# Reading a strand and a helix on a Solanum protein

Our target is a Bet v I/major latex protein domain-containing protein from Solanum. The site has two main parts, a strand near the start of the chain and a neighbouring helix, and we approach it with a 78-residue minibinder.

Here is the target: MSLEGKLVSEINIKCDGDVFHEIFRHRPHHISTMSNDKVQNVDIHEGEWGTVGSVIFWNFTHDGKEKVAKEIIEEIDEEKKLVKFKVIGGDILDYYKSFYLTVHVETKGEDNLVTWILEYEKLNEDIEDPHTLMKFCLDVTKDIETHHLTGKLVSEINIKSDGDVFHEIFRYRPHHISSMSPSYIQNVDIHEGEWGTVGSVIFWNFTHDS

And here is the starting binder: MVELEFDLDDDDYDITPIRDENDRRFAWVDVDDEDFSVSILLDLDKNTAEVYQLSNADVEVAAKFVDGKLILYVKKKD

Backbone model:
Amino acid sequence: MSLEGKLVSEINIKCDGDVFHEIFRHRPHHISTMSNDKVQNVDIHEGEWGTVGSVIFWNFTHDGKEKVAKEIIEEIDEEKKLVKFKVIGGDILDYYKSFYLTVHVETKGEDNLVTWILEYEKLNEDIEDPHTLMKFCLDVTKDIETHHLTGKLVSEINIKSDGDVFHEIFRYRPHHISSMSPSYIQNVDIHEGEWGTVGSVIFWNFTHDS
Amino acid sequence: MVELEFDLDDDDYDITPIRDENDRRFAWVDVDDEDFSVSILLDLDKNTAEVYQLSNADVEVAAKFVDGKLILYVKKKD
Repeated sequence: MSLEGKLVSEINIKCDGDVFHEIFRHRPHHISTMSNDKVQNVDIHEGEWGTVGSVIFWNFTHDGKEKVAKEIIEEIDEEKKLVKFKVIGGDILDYYKSFYLTVHVETKGEDNLVTWILEYEKLNEDIEDPHTLMKFCLDVTKDIETHHLTGKLVSEINIKSDGDVFHEIFRYRPHHISSMSPSYIQNVDIHEGEWGTVGSVIFWNFTHDS
Repeated sequence: MVELEFDLDDDDYDITPIRDENDRRFAWVDVDDEDFSVSILLDLDKNTAEVYQLSNADVEVAAKFVDGKLILYVKKKD
């Protein structure tokens, strides 16, 4: 009888892999600002941030319900940009006798491949594989990427100059423009462009074929 | 009732594959339609689809995965 299981998923992100790893190793308490609808709070209960053996407490929402998890950092590998967490308390253990989460990221050129690994033992045969917890991990990863892409998107918009690119971007990504930080935009120098509020920097025309 | 048919490529959805310890194949499909958002778990070996995280309580969504295609059946509740 095998109550033990494992899920593996990989997702490419367009944000810096070292930044992504740094968040999970040293600054997981910042995740609640990047993915607040999923992670409401992260506190350190024992030890220090970014150390093996530290105990981290999470307040999160999963399946529409507020939940808690207490995790110990079991492994850190800086060459693989890897952090492994062992669940030692909270709602996950209502269904699993043991539960481990490993996240690591590999940089391949401009792409960063994030891998999530869930390893677990079910309390009984009726417990489902944790696909919804994997979905949670993937969604938090996308929120972290989106938080950092907002800064990159502003830079790319300011460089392009012809046609209806503003119309296309606004139609598909209007929420990105409204969440842009004024301080980040100040780091972009456009001598040939128009200076102003975040929205005014984005206006230009393109010829498009549709 | 509106029937939607998707091929597993294009800009209107994202696909994130999952593998288990026996190399069984799963995928999460995130669909972002104008009227609703939904996440669908596919079992790529058994050809099944299960609906999750439907964003609109006034809509029913059923999903079928047949011949490499995800088909959504969307109906507004009366």

Every structure and binding effect we discuss is a computed prediction, and none is an experimental measurement. Each design is made from, and compared with, the best one so far, which I call the baseline.

## The paired strand and the sheet beside it

We begin with Thr16Pro + Arg19Tyr, on the binder's second strand. Thr16 rests against target Leu138, while Arg19 shares a backbone hydrogen bond with target Val8. This design is expected to be a weaker binder, and its position on the target is uncertain. Proline fits poorly within strands and may disturb the pairing, though either change could be responsible.

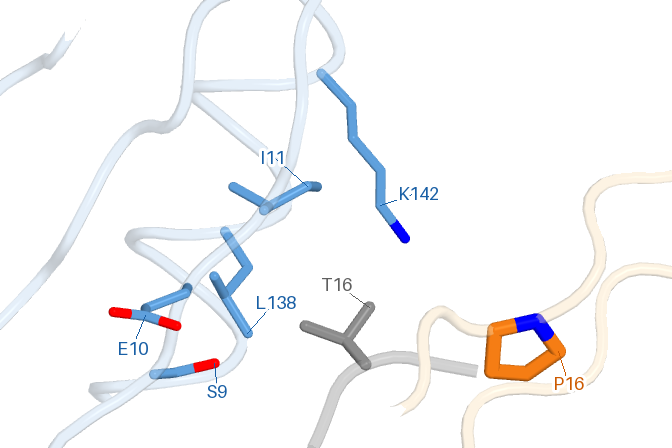
Thr16Pro near target Ile11 and Leu138, on the baseline pose, with the old side chain gray, the new one orange and target residues blue. Each close-up shows one of several predicted models, with close polar atoms joined by dashes; the text follows the consensus of the predictions, so the two can differ.

Leu41Phe + Tyr52Glu alters two residues facing the helix, where they touch target His131 and Thr132, respectively. We expect a weaker binder, and no reliable placement emerges. Phenylalanine may crowd the histidine, or glutamate may lose the contact that the tyrosine ring supplies.

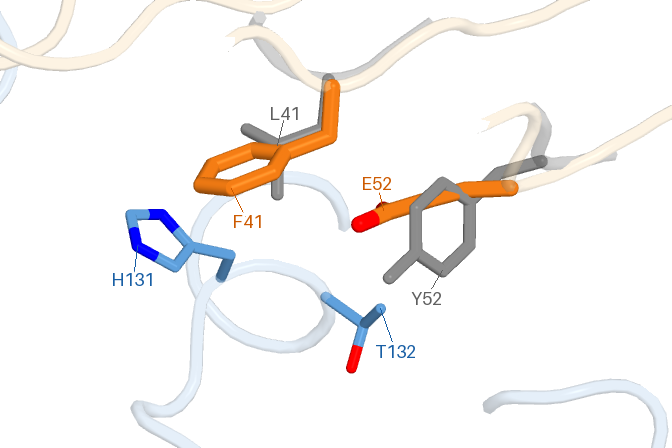
Leu41Phe + Tyr52Glu on the baseline pose, beside target His131 and Thr132.

Now take Asp14Val + Arg19His + Leu41Phe. Binder Asp14 grazes target Lys142, Arg19 pairs with target Val8, and Leu41 meets target His131. The prediction is a much weaker binder, with no dependable structure of the complex. Phe41 appears again in a losing design, but its companions prevent us from blaming it alone.

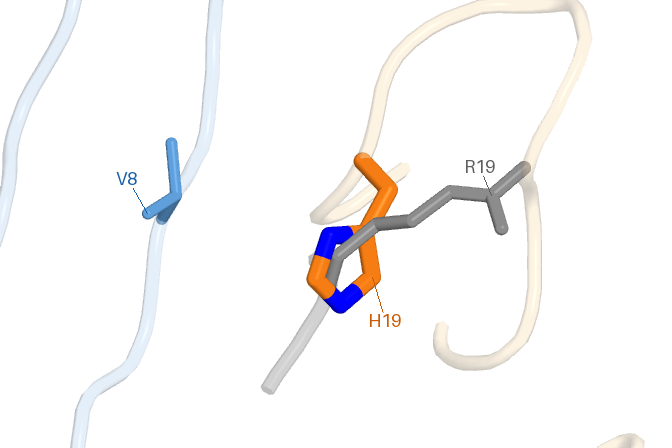
Arg19His beside target Val8, laid onto the baseline pose.

In Asp30Arg + Leu41Gln + Gln53His, the original Asp30 forms salt bridges with target Lys135 and Lys142. Leu41 contacts target His131, and Gln53 brushes target Lys135 and Asp139. This is expected to be a much weaker binder. Its contacts cannot be trusted, but an arginine facing two lysines is plausibly repelled, even with target Asp139 nearby.

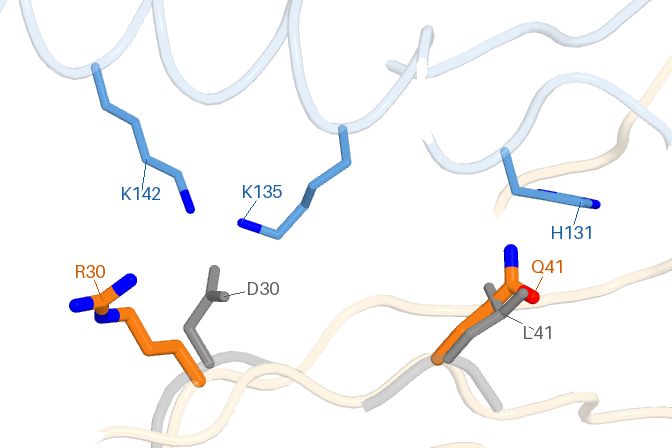
Asp30Arg + Leu41Gln on the baseline pose, with target His131, Lys135 and Lys142.

Back on the paired strand, Arg19Met + Asp20Trp replaces the backbone partner of target Val8 and a residue lightly touching target Lys6 and Leu7. Here we expect a far weaker binder, with no settled pose. Methionine can make the same backbone bonds, so side-chain effects, perhaps the bulk of tryptophan, seem likelier. The starting design remains our baseline.

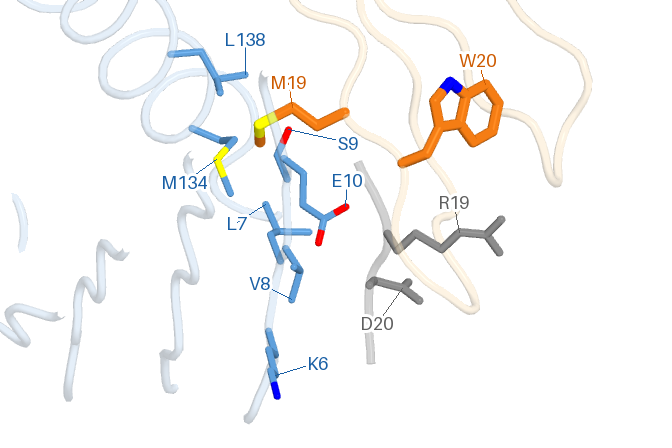
Arg19Met + Asp20Trp on the baseline pose, along target Lys6, Leu7 and Val8.

## The hydrophobic patch and its charged rim

Consider Ile18Val + Phe26Tyr + Gln53Glu. Binder Ile18 sits against target Leu7 and Met134, Phe26 lies on target His131, and Gln53 only skims target Lys135 and Asp139. This design is expected to be a stronger binder and becomes the baseline.

Val18 and Tyr26 keep the same partners, while Glu53 gains a salt bridge to target Lys135, despite the like charge of target Asp139. The pose shifts, and binder Asp14 gains a hydrogen bond to the backbone of target His176. The new charge pair may help, but we cannot separate the three changes.

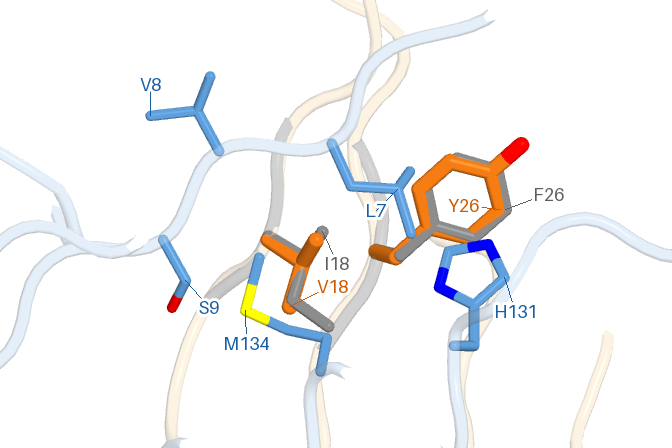
Ile18Val + Phe26Tyr near target Leu7, His131 and Met134, with the old binder laid onto the new pose.

Next comes Arg25Lys + Glu53Ser + Leu72Ile. In this baseline, Arg25 just reaches target His208, Glu53 pairs with target Lys135, and Leu72 leans on target Val201. A much weaker binder is expected, and its placement is unclear. Serine cannot make the salt bridge, which may contribute, as may the different branching at binder position 72.

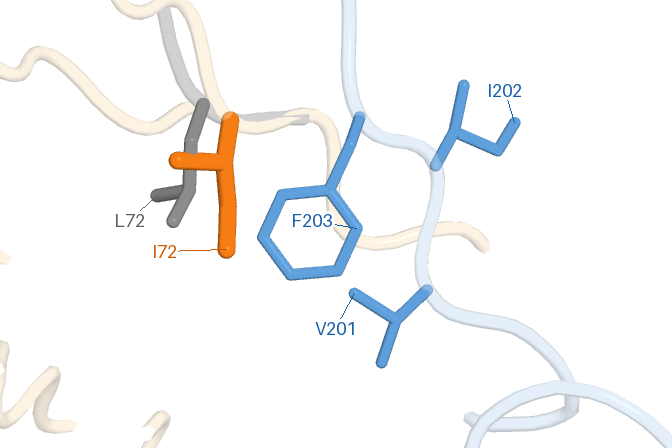
Leu72Ile beside target Val201, Ile202 and Phe203.

## Both ends of the paired strand

What about Thr16Ile + Glu21Ile? Thr16 touches target Leu138. Glu21, in the binder loop just past the strand, lies against target Gly5 and hydrogen bonds to the backbone of target Lys6 through both backbone and side chain. We expect a stronger binder, so both changes carry forward.

The binder adopts a different pose. Ile16 still meets target Leu138, and Ile21 covers target Gly5 and Lys6, keeping the backbone bond while giving up the side-chain one. Isoleucine is hydrophobic and favors an extended backbone, which may suit either position or both.

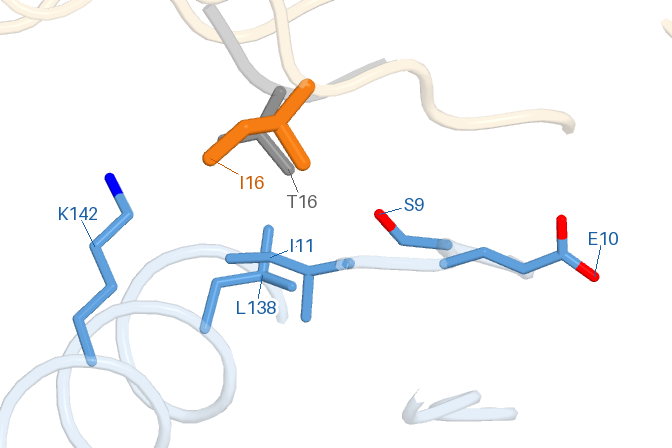
Thr16Ile among target Ser9, Glu10, Ile11, Leu138 and Lys142.

Ile16Val + Pro17His + Ile21Leu revisits those contacts with target Leu138, Gly5 and Lys6, and also replaces Pro17, whose backbone hydrogen bonds to target Ser9. The result is expected to be a much weaker binder, with no trustworthy pose. Two changes look conservative, so either exact side-chain shape matters or the proline's rigidity may be valuable.

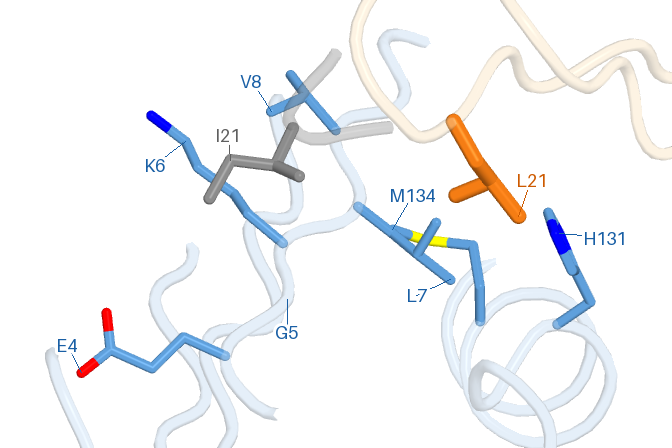
Ile21Leu on the baseline pose, near target Gly5, Lys6 and Leu7.

## The face toward the helix

Now we have Glu3Lys + Asp11Pro + Tyr52His + Val59Leu. Of these binder residues, only Tyr52 has a steady partner, target Thr132. This design is expected to be a stronger binder, and all four changes enter the baseline. His52 makes only glancing contact with that threonine, and the other three still lack lasting contacts. The interface does not explain this gain.

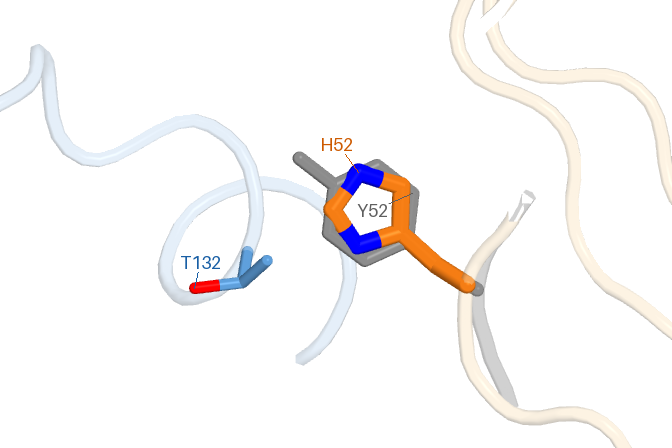
Tyr52His beside target Thr132.

With Ile21Tyr + Tyr26Thr + Ser39Asp, we alter the isoleucine on target Gly5 and Lys6, the ring on target His131, and a serine that hydrogen bonds to target Lys135. The expectation is a far weaker binder.

In a shifted pose, Tyr21 retains target Lys6 but loses Gly5, and Thr26 still touches target His131. Asp39 forms a salt bridge with target Lys135 but sits near target Asp139. Binder Met1 also gains contacts with target Trp195 and Trp204. Perhaps the lost ring, poorer loop fit or repulsion outweighs these additions; a new salt bridge is no guarantee.

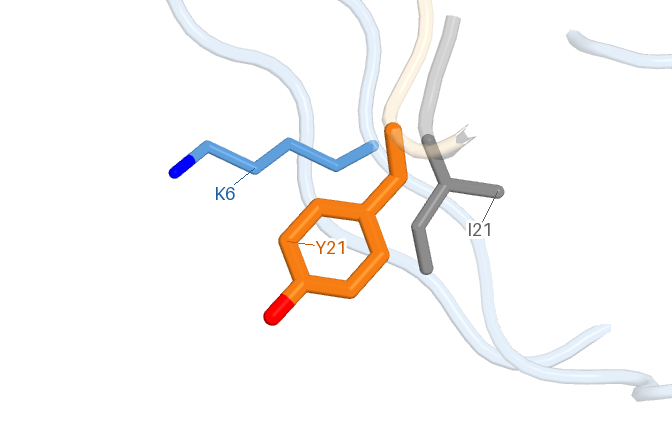
Ile21Tyr beside target Lys6, with the old binder laid onto the new pose.

## The loops and the centre of the interface

Pro17Thr + Glu53Gln replaces the proline bonded to target Ser9 and a glutamate that now lies near target Asp139 without its earlier salt bridge. We expect a weaker binder.

Thr17 keeps the backbone bond, and Gln53 grazes target Lys135. The pose shifts: binder Met1 and Lys3 gain backbone bonds to target Val188 and Gln186, while binder Ser39 loses its bond to target Lys135. That rearrangement may cost more than removing a like charge saves.

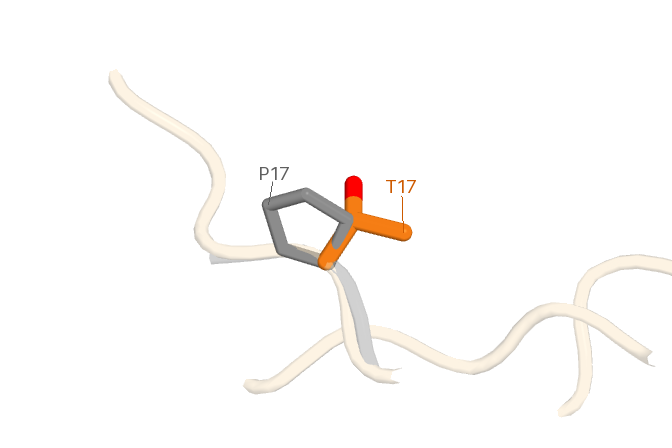
Pro17Thr, with the old binder laid onto the new pose and no target residue close enough to draw.

In Asp14Ser + Ile21Phe, the original Asp14 makes a salt bridge with target Lys142, and Ile21 covers target Gly5 and Lys6. A weaker binder is expected. Phe21 preserves those contacts and the backbone bond, whereas Ser14 has no steady partner. The lost salt bridge is the likelier cause, although the larger ring may contribute.

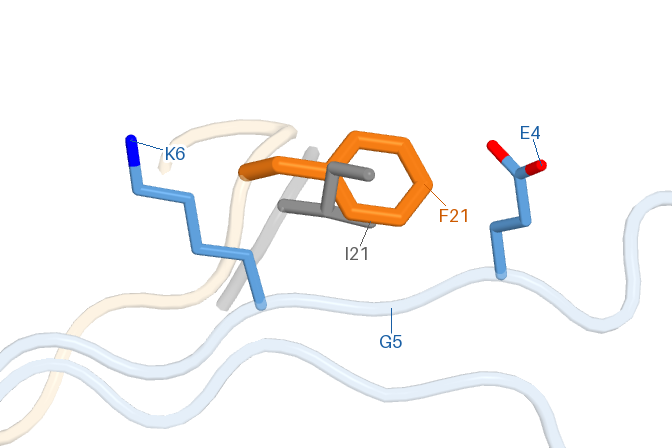
Ile21Phe near target Glu4, Gly5 and Lys6, with the old binder laid onto the new pose.

Turn to Val18Ile + Ile21Pro + Asp30Glu + Glu53Asp. Val18 touches target Leu7 and Met134, Ile21 pairs with target Lys6, Asp30 bridges target Lys135 and Lys142, and Glu53 neighbours target Asp139. This is expected to be a much weaker binder, and it cannot be placed reliably. Proline lacks an amide hydrogen and may break the backbone pairing, while the resized acids may misplace their charges.

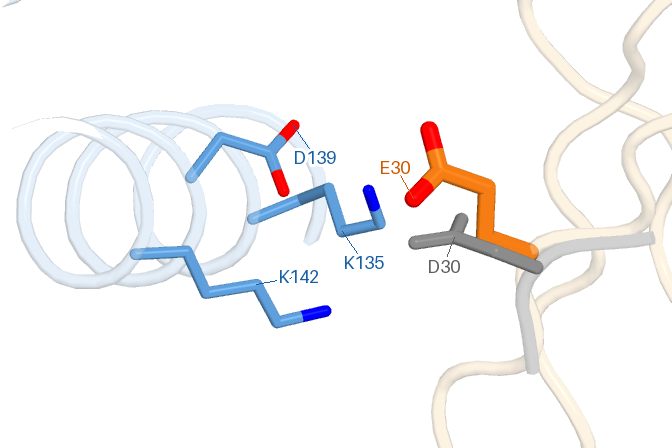
Asp30Glu on the baseline pose, with target Lys135, Asp139 and Lys142.

Val18Glu + Leu41Val + His52Tyr alters the valine on target Leu7 and Met134, the leucine on target His131, and the histidine skimming target Thr132. We expect a far weaker binder, with no dependable pose. Placing a charge against two hydrophobic side chains is the most plausible problem, though it is not tested alone.

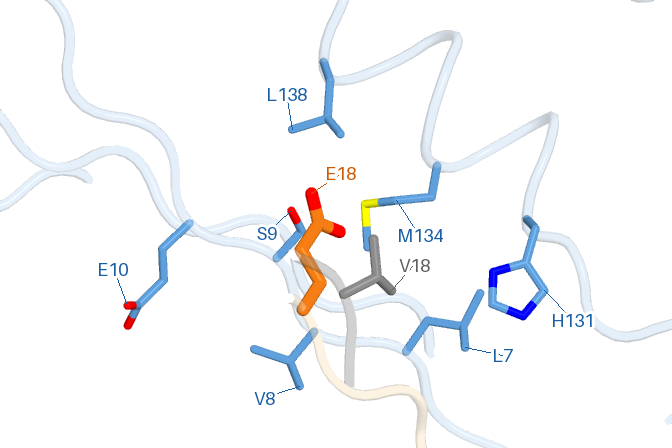
Val18Glu on the baseline pose, near target Leu7, Met134 and Leu138.

## The whole interface

The best design overall is the baseline reached with Glu3Lys + Asp11Pro + Tyr52His + Val59Leu, which also carries Ile18Val + Phe26Tyr + Gln53Glu and Thr16Ile + Glu21Ile. It is expected to be a much stronger binder than the start, and its interface is predicted with confidence.

Here is its sequence: MVKLEFDLDDPDYDIIPVRDINDRRYAWVDVDDEDFSVSILLDLDKNTAEVHELSNADLEVAAKFVDGKLILYVKKKD

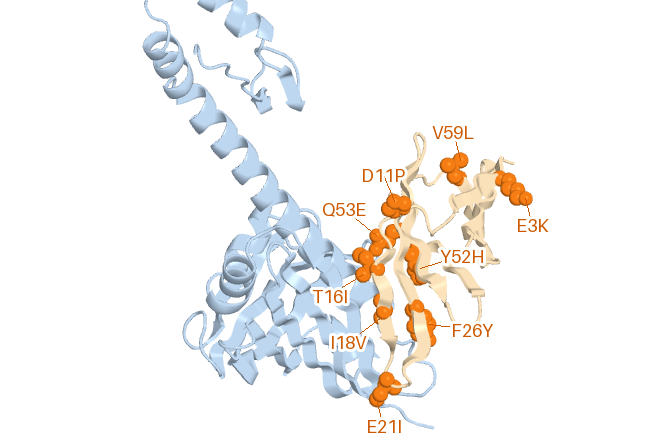
The final complex, with the target pale blue, the binder pale orange and side chains that differ from the start as orange spheres.

So what does this target want? Every change comes with companions, so our lessons are inferences. The predictions favor a binder strand whose backbone at positions 17, 19 and 21 bonds to target Ser9, Val8 and Lys6, with Pro17 and Arg19 retained. Along it, they favor branched hydrophobic side chains: Ile16 against target Ile11 and Leu138, Val18 against target Leu7 and Met134, and Ile21 over target Gly5 and Lys6.

Facing the helix, they favor an aromatic ring at binder position 26 and leucine at 41, both on target His131. Binder Trp28, never varied, bonds to that histidine's backbone and lies across target His131, Thr132 and Lys135. The target's lysines take acidic and polar partners, with binder Asp14 at Lys142, binder Ser39 at Lys135 and binder Asp30 at both. Glutamate is also favored at binder position 53, although its final contacts do not explain why.

The predictions argue against combinations that put proline at binder position 16 or 21, a charge at 18 or a positive charge at 30, and against those that replace Leu41 or remove the ring at 26.